The surface this binder covers is a helical stretch of the DUF465 domain-containing protein from Deltaproteobacteria bacterium RBG_13_65_10. An isoleucine, a leucine and a pair of alanines offer nonpolar footholds among many charged side chains.

Target sequence: MDAKDEALIAEVAKENEELKKLWEEHLEYKRKIGNLDGRPYLTAEQEIERKRLQKYKLAGKDRIEEIVRPYRQ

The binder is a 75-residue miniprotein that lays two helices against this surface.

Starting sequence: SLEADKQQEKDYKQEEKELVELLKRLIKSLKKAIKDGKSKKEVERIFNAVMAVIQLIIDVYPYIQRARARIRAAQ

Predicted structure:
Amino acid sequence: MDAKDEALIAEVAKENEELKKLWEEHLEYKRKIGNLDGRPYLTAEQEIERKRLQKYKLAGKDRIEEIVRPYRQ
Amino acid sequence: SLEADKQQEKDYKQEEKELVELLKRLIKSLKKAIKDGKSKKEVERIFNAVMAVIQLIIDVYPYIQRARARIRAAQ
């Protein structure tokens, strides 16, 4: 997401608790994926965990877009 | 927007593709572990990994369908 999208999310999140929670979860998934990506090798279990996190991140991003779409011009 | 919906479908389809490739690699590992006579615990661990990836593919599919429906509605 670019800086314009993040600014819009931040504004809408002030009055929308679902969006605020979704955005916090998105940042946590991104952090966890980054931690795994910092390793030279992943075990099979870690690779599955990374894919699970990526799935959750994509699903959350989809819901975030659904919420913020009415606020775009 | 139509552009955002198309990107979301593309992202989900890419995730599905990566999960399918991971699944293929895990199935090969399972077959090899059985052939090599690995412990029941190790074989079960790989089998559980296969099942977890299958569930992830199942979980992704509805999001692909949703993205497609939004694209069709916009055309």

Every verdict on binding here comes from a computed assessment of a modelled structure, and neither is measured. All edits are to the binder, and each mutant is compared with the working design, the best so far.

## Mutant 1

In the binder's first helix, Glu15 hydrogen-bonds to target Gln54 and rests on Leu58, while Leu22 lies against target Glu47 and Ile48. What follows from p.Glu15Arg with p.Leu22Ile?

Prediction: Modelled affinity falls sharply, and no reliable binding arrangement emerges. Arginine may be repelled by nearby target lysines, or the beta-branched isoleucine may fit poorly; the effects cannot be separated.

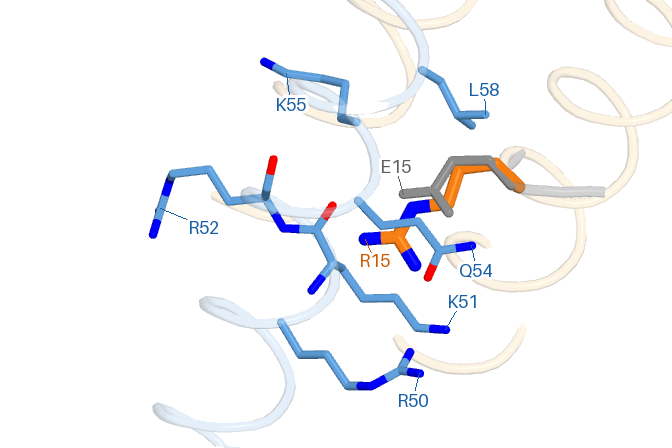
The p.Glu15Arg edit, overlaid on the earlier pose near target Lys51, Gln54, Lys55 and Leu58, with the old side chain gray, the new orange and target residues blue. Here and below, any dashes link polar atoms that lie close in one sampled model; the text counts only contacts that most of the models share.

## Mutant 2

Binder Arg25 forms a salt bridge with target Glu47. On the second helix, Arg70 pairs with target Asp62 but sits near the target's positive Arg69. How do p.Arg25Leu and p.Arg70His fare together?

Prediction: This mutant is less likely to bind, by the model, and its placement is uncertain. Giving up the salt bridges plausibly outweighs any relief from repulsion.

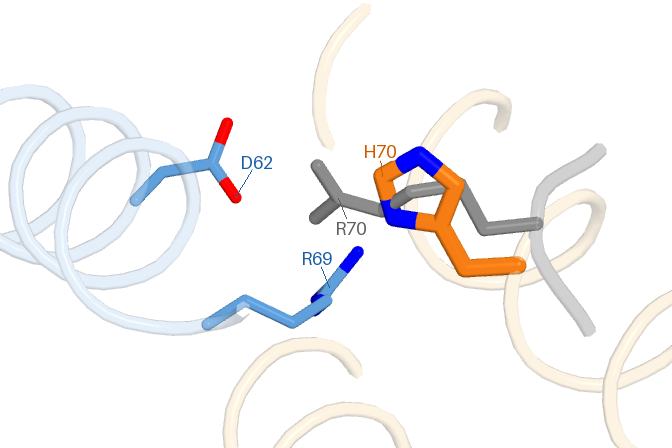
The p.Arg70His edit beside target Asp62 and Arg69.

## Mutant 3

Binder Glu15 touches target Gln54 and Leu58, whereas binder Ser29 has no lasting partner. What happens with p.Glu15Gln and p.Ser29Glu?

Prediction: Computed affinity rises, and both edits enter the working design. Gln15 hydrogen-bonds to the backbone of target Lys51 and lies against Gln54, Lys55 and Leu58. The backbone of binder Ser1 also bonds to target Glu65. Glutamine's amide can donate a hydrogen bond where glutamate cannot, a possible explanation, although Glu29, still without a partner, may contribute too.

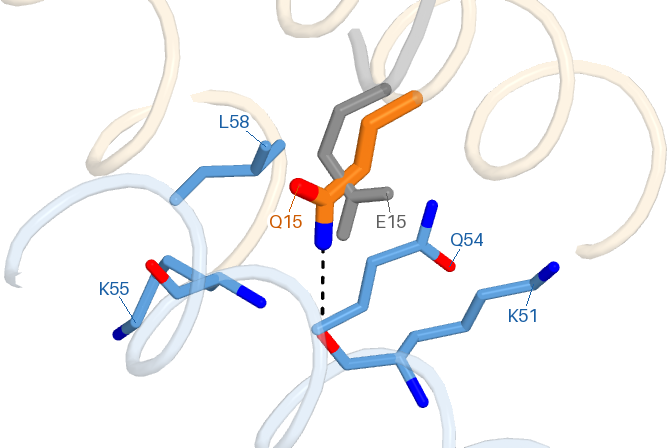
The p.Glu15Gln edit among target Lys51, Gln54, Lys55 and Leu58.

## Mutant 4

Binder Leu22 now rests on target Glu47. What does p.Leu22Trp do here?

Prediction: Binding becomes far less likely, by the model, which cannot place the binder with confidence. The bulky indole ring probably needs more room than this site allows.

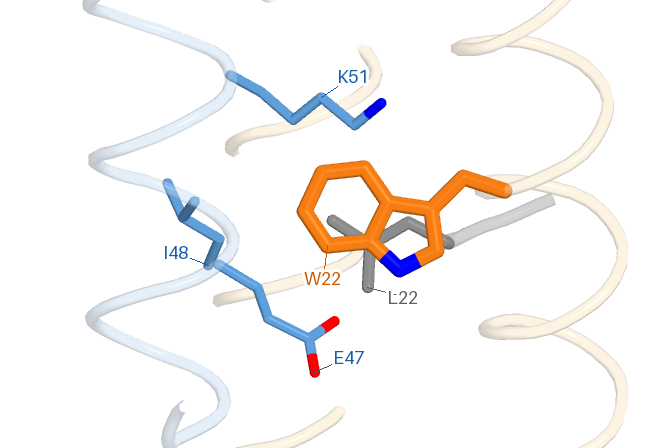
The p.Leu22Trp edit near target Glu47, Ile48 and Lys51.

## Mutant 5

Binder Arg25 pairs its charge with target Glu47. Which way does p.Arg25Asn move the design?

Prediction: Expected affinity falls. Asn25 keeps no steady hold on the target, and binder Ser1 loses its bond to target Glu65. A short, neutral amide apparently cannot replace arginine's reach and charge.

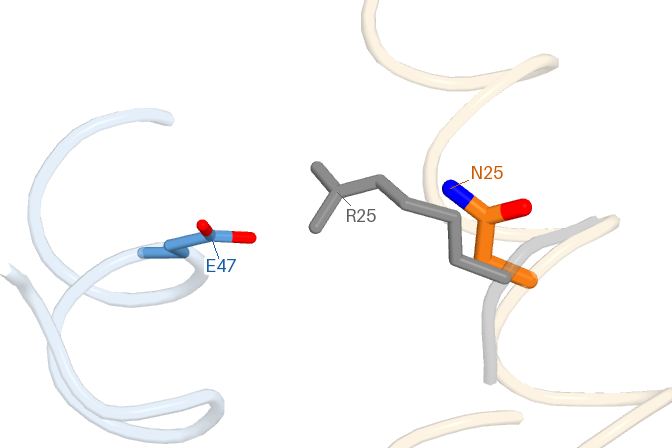
The p.Arg25Asn edit opposite target Glu47.

## Mutant 6

Binder Leu22 is nonpolar, yet its partner, target Glu47, is charged. How does p.Leu22Gln compare?

Prediction: There is a large fall in modelled affinity, with no dependable pose to inspect. Charged side chains have hydrocarbon stems, which leucine may cover better than glutamine does. Taken with tryptophan, this suggests that both size and nonpolar character matter.

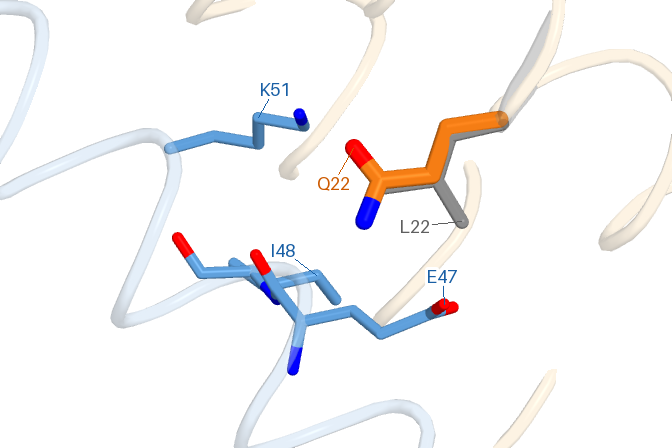
The p.Leu22Gln edit, overlaid on the earlier pose, with target Glu47, Ile48 and Lys51.

## Mutant 7

In the first helix, Asp11 touches target Leu58 and forms a salt bridge with target Lys61. What comes of p.Asp11Ser?

Prediction: The model finds binding less likely. Ser11 has no persistent contact, though binder Tyr63 now meets target Asp62. Serine presumably offers too little length or charge to engage aspartate's partners.

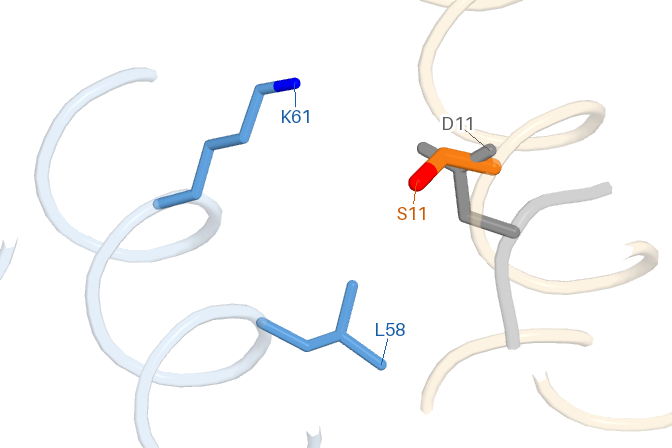
The p.Asp11Ser edit beside target Leu58 and Lys61.

## Mutant 8

Asp59, in the binder's second helix, lies against target Lys55 and pairs with its charge. What is the effect of p.Asp59Pro?

Prediction: Computed affinity falls steeply. Pro59 still touches that lysine, without the salt bridge. Binder Leu56 shifts from target Lys55 to Lys51, and binder Ser1 and Tyr12 lose hydrogen bonds. Proline lacks the backbone hydrogen a helix relies on, so distortion probably compounds the lost charge.

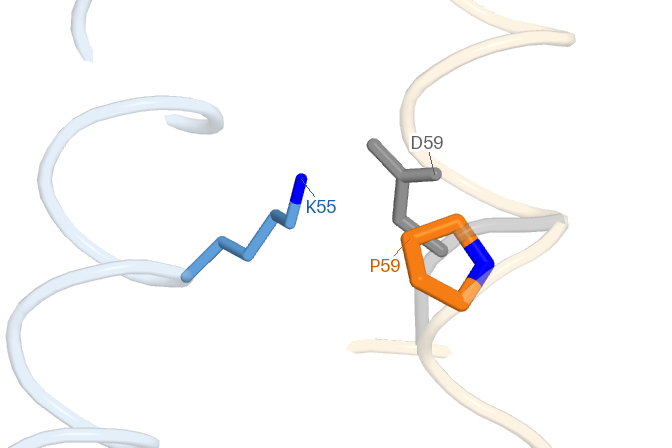
The p.Asp59Pro edit next to target Lys55.

## Mutant 9

Binder Asp11 engages target Leu58 and Lys61, while binder Arg70 bridges target Asp62 and Glu66. Where do p.Asp11Gly and p.Arg70Ala lead?

Prediction: By the model, this pair is much less likely to bind. Gly11 only grazes target Leu58, and Ala70 has no stable contact. Target Asp62 gains hydrogen bonds from binder Gln8 and Tyr12 but loses its bridge to binder Arg66. Lost charge pairs and glycine's tendency to loosen helices could both contribute.

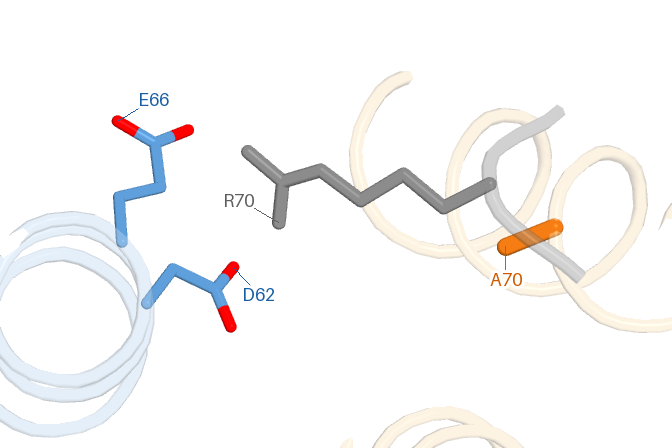
The p.Arg70Ala edit with target Asp62 and Glu66.

## Mutant 10

The second helix makes salt bridges at both ends of the site, Arg45 with target Glu45 and Arg70 with target Asp62 and Glu66. What about p.Arg45His with p.Arg70Lys?

Prediction: Modelled affinity holds about level, and neither edit is kept. His45 touches and hydrogen-bonds to target Glu45, while Lys70 pairs with target Glu66. Binder Tyr12 gains a bond to target Asp62 as binder Ser1 and Arg66 lose their links. The replacements seem to preserve enough polar contact.

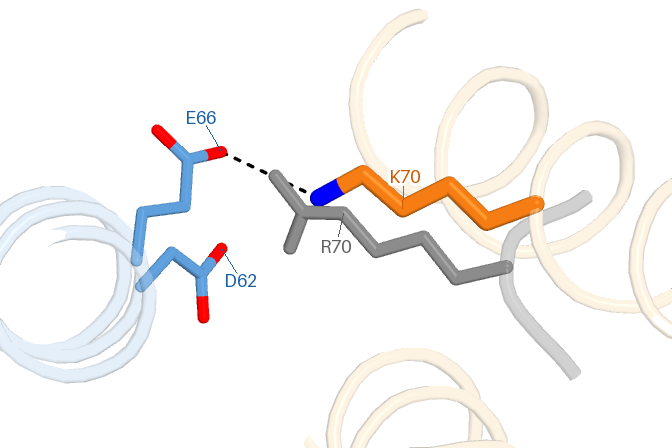
The p.Arg70Lys edit with target Asp62 and Glu66.

## Mutant 11

Ala49, on the second helix, just brushes target Ile48. How does the interface respond to p.Ala49Leu?

Prediction: Expected affinity rises, and Leu49 joins the working design. It settles against target Glu45 and Ile48. The longer side chain likely buries nonpolar surface that alanine's methyl group leaves uncovered.

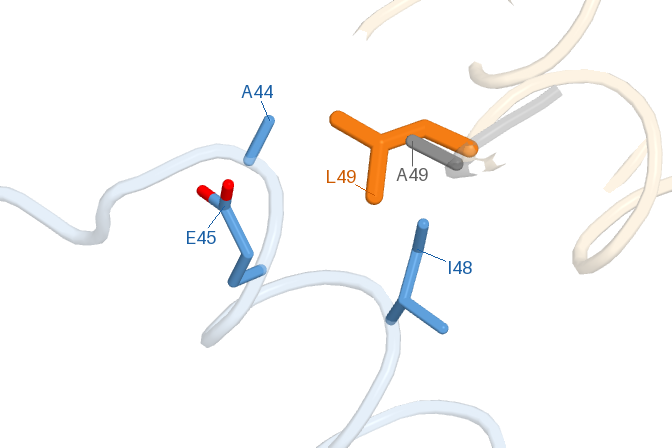
The p.Ala49Leu edit near target Ala44, Glu45 and Ile48.

## Mutant 12

Binder Gln8 rests on target Asp62. Binder Tyr12 covers target Leu58 and hydrogen-bonds to its backbone. What results from p.Gln8Lys plus p.Tyr12Glu?

Prediction: The model makes binding far less likely. Lys8 forms a salt bridge with target Asp62, but Glu12 loses touch. Binder Ala4, Asp5 and Asp11 also release target Glu65, Arg69 and Leu58, respectively, although binder Ala52 reaches target Ile48. Removing the aromatic ring may loosen this end of the helix, but neither edit is tested alone.

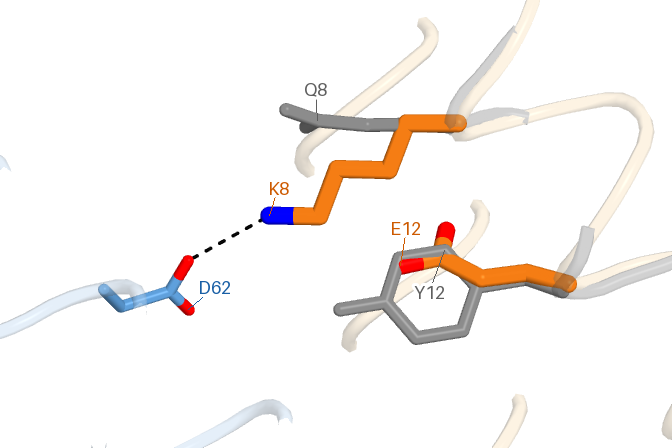
The p.Gln8Lys and p.Tyr12Glu edits near target Asp62, with the old binder overlaid on the new pose.

## Mutant 13

Binder Asp11 touches target Leu58 and pairs with target Lys61, while binder Glu18 pairs with target Lys51. How do p.Asp11Arg and p.Glu18Gln play out?

Prediction: Computed affinity falls a long way. Arg11 still meets the leucine but brings positive charge near target Lys61. Gln18 hydrogen-bonds to target Lys51, and binder Ala4 leaves target Glu65. Repulsion and a lost charge pair may share the blame.

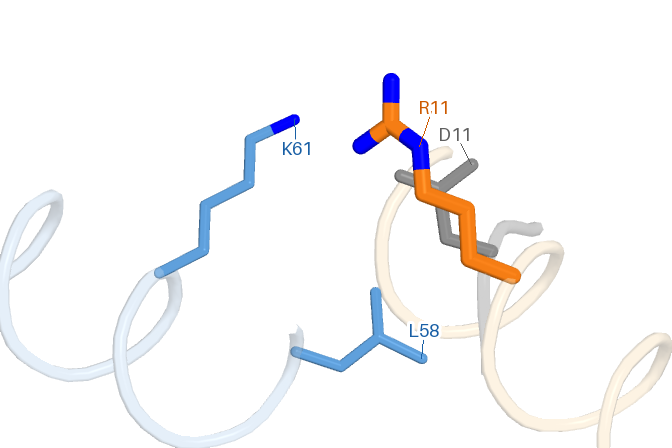
The p.Asp11Arg edit beside target Leu58 and Lys61.

## Mutant 14

On the second helix, Tyr63 leans on target Ala59. What does p.Tyr63Leu bring?

Prediction: Binding is about as likely as before, by the model, and tyrosine stays. Leu63 only skims target Lys55 and Ala59, suggesting that the ring's contact adds little.

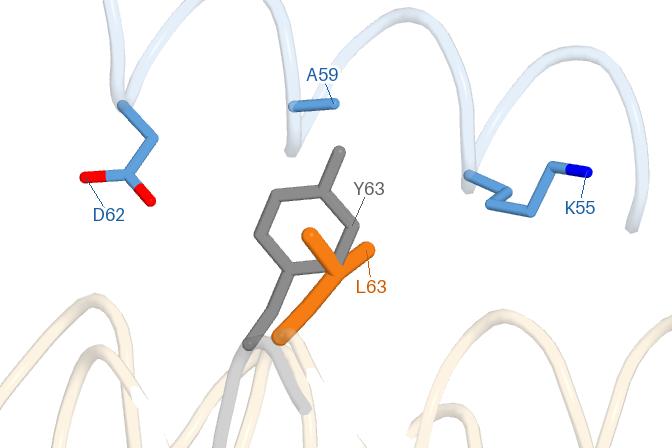
The p.Tyr63Leu edit near target Lys55, Ala59 and Asp62.

## Mutant 15

Binder Asp59 still touches target Lys55 and forms a salt bridge with it. What should we expect of p.Asp59Lys?

Prediction: Modelled affinity falls. Lys59 remains against the target lysine, but the charges no longer complement each other. That probably explains the setback, which may be milder than proline's because lysine suits a helix.

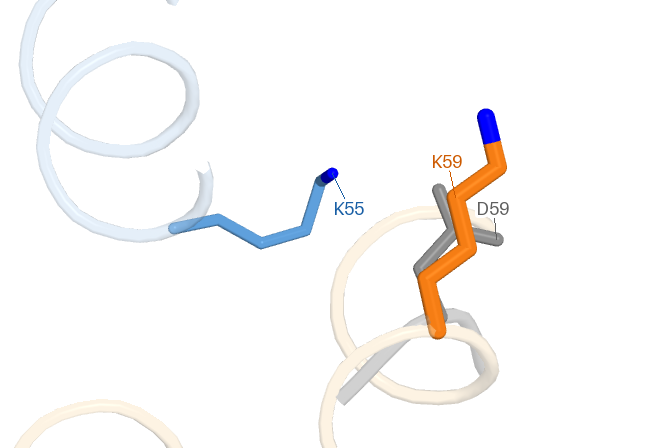
The p.Asp59Lys edit next to target Lys55.

## Mutant 16

Near the start of the first helix, Gln8 lies on target Asp62. How does p.Gln8Phe turn out?

Prediction: Computed affinity rises greatly, and Phe8 is carried forward. Its ring spans target Leu58, Lys61, Asp62 and Glu65, plausibly burying the leucine and the stems of its charged neighbours. Binder Tyr12 switches its hydrogen bond to target Asp62, and binder Gln15 bonds to the backbone of target Gln54. The gain comes despite binder Ala4 leaving target Glu65 and binder Asp11 losing its salt bridge.

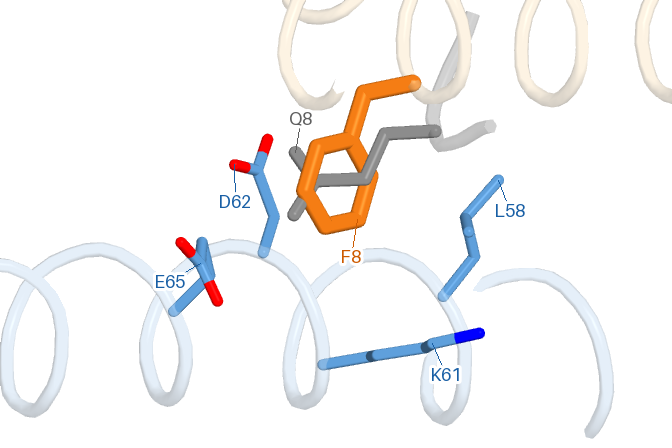
The p.Gln8Phe edit among target Leu58, Lys61, Asp62 and Glu65.

## Mutant 17

Midway along the second helix, Leu56 lies across target Arg52 and Lys55. What changes with p.Leu56Ala?

Prediction: The design is less likely to bind, by the model. Ala56 makes no lasting contact, and binder Asp59 and Val60 also stop resting on target Lys55. Leucine may hold that flexible lysine where they can reach it.

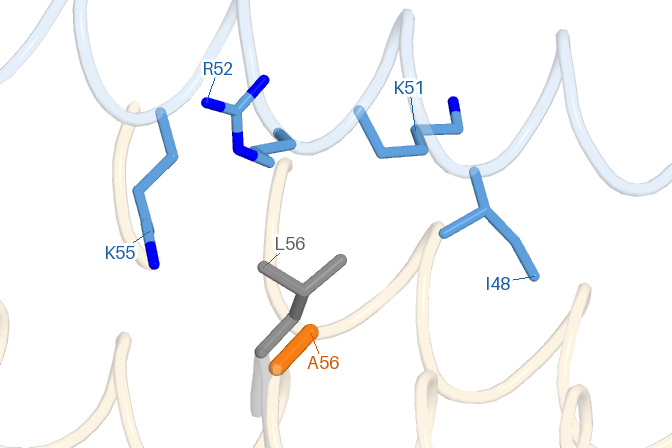
The p.Leu56Ala edit with target Ile48, Lys51, Arg52 and Lys55.

## Mutant 18

Leu26, in the first helix, makes only glancing contact with target Ala44 and Ile48. Where does p.Leu26Met leave us?

Prediction: Expected affinity is essentially unchanged, so leucine remains. Met26 rests on target Ala44, but this contact at the edge may bury too little to matter.

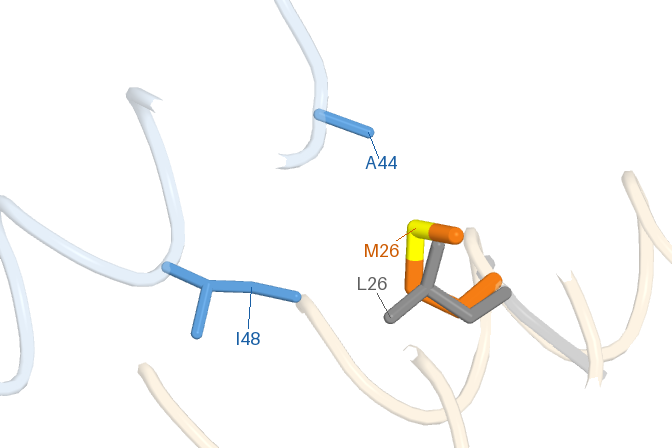
The p.Leu26Met edit near target Ala44 and Ile48.

## What the target wants

The best design overall carries p.Gln8Phe, p.Glu15Gln, p.Ser29Glu and p.Ala49Leu. Its interface is confidently modelled, and its predicted affinity is far above the starting design's.

Final sequence: SLEADKQFEKDYKQQEKELVELLKRLIKELKKAIKDGKSKKEVERIFNLVMAVIQLIIDVYPYIQRARARIRAAQ

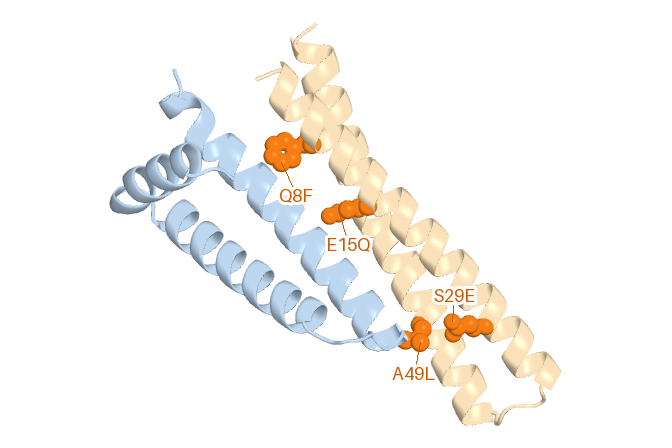
The whole final complex, with the target pale blue, the binder pale orange and side chains that differ from the start as orange spheres.

The predictions favor nonpolar cover for the target's hydrophobic residues and the stems of its charged ones. That means an aromatic ring at binder position 8 over target Leu58, and leucines at 22, 49 and 56 against target Glu47, Ile48 and Lys55, respectively. Binder Tyr12 and Gln15 combine packing with hydrogen bonds, though their evidence comes from paired edits.

They also favor complementary charge, with binder Arg25 facing target Glu47 and binder Asp59 near target Lys55. Aspartate is preferred at binder position 11 too, although neither aspartate keeps its salt bridge in the final model. Binder positions 26 and 63 tolerate the nonpolar replacements tried, and 45 and 70 accept histidine and lysine together.

The predictions disfavor tryptophan or glutamine at binder position 22, the shorter side chains tried at 11, 25 and 56, proline within the second helix, and added positive charge facing the target's lysines.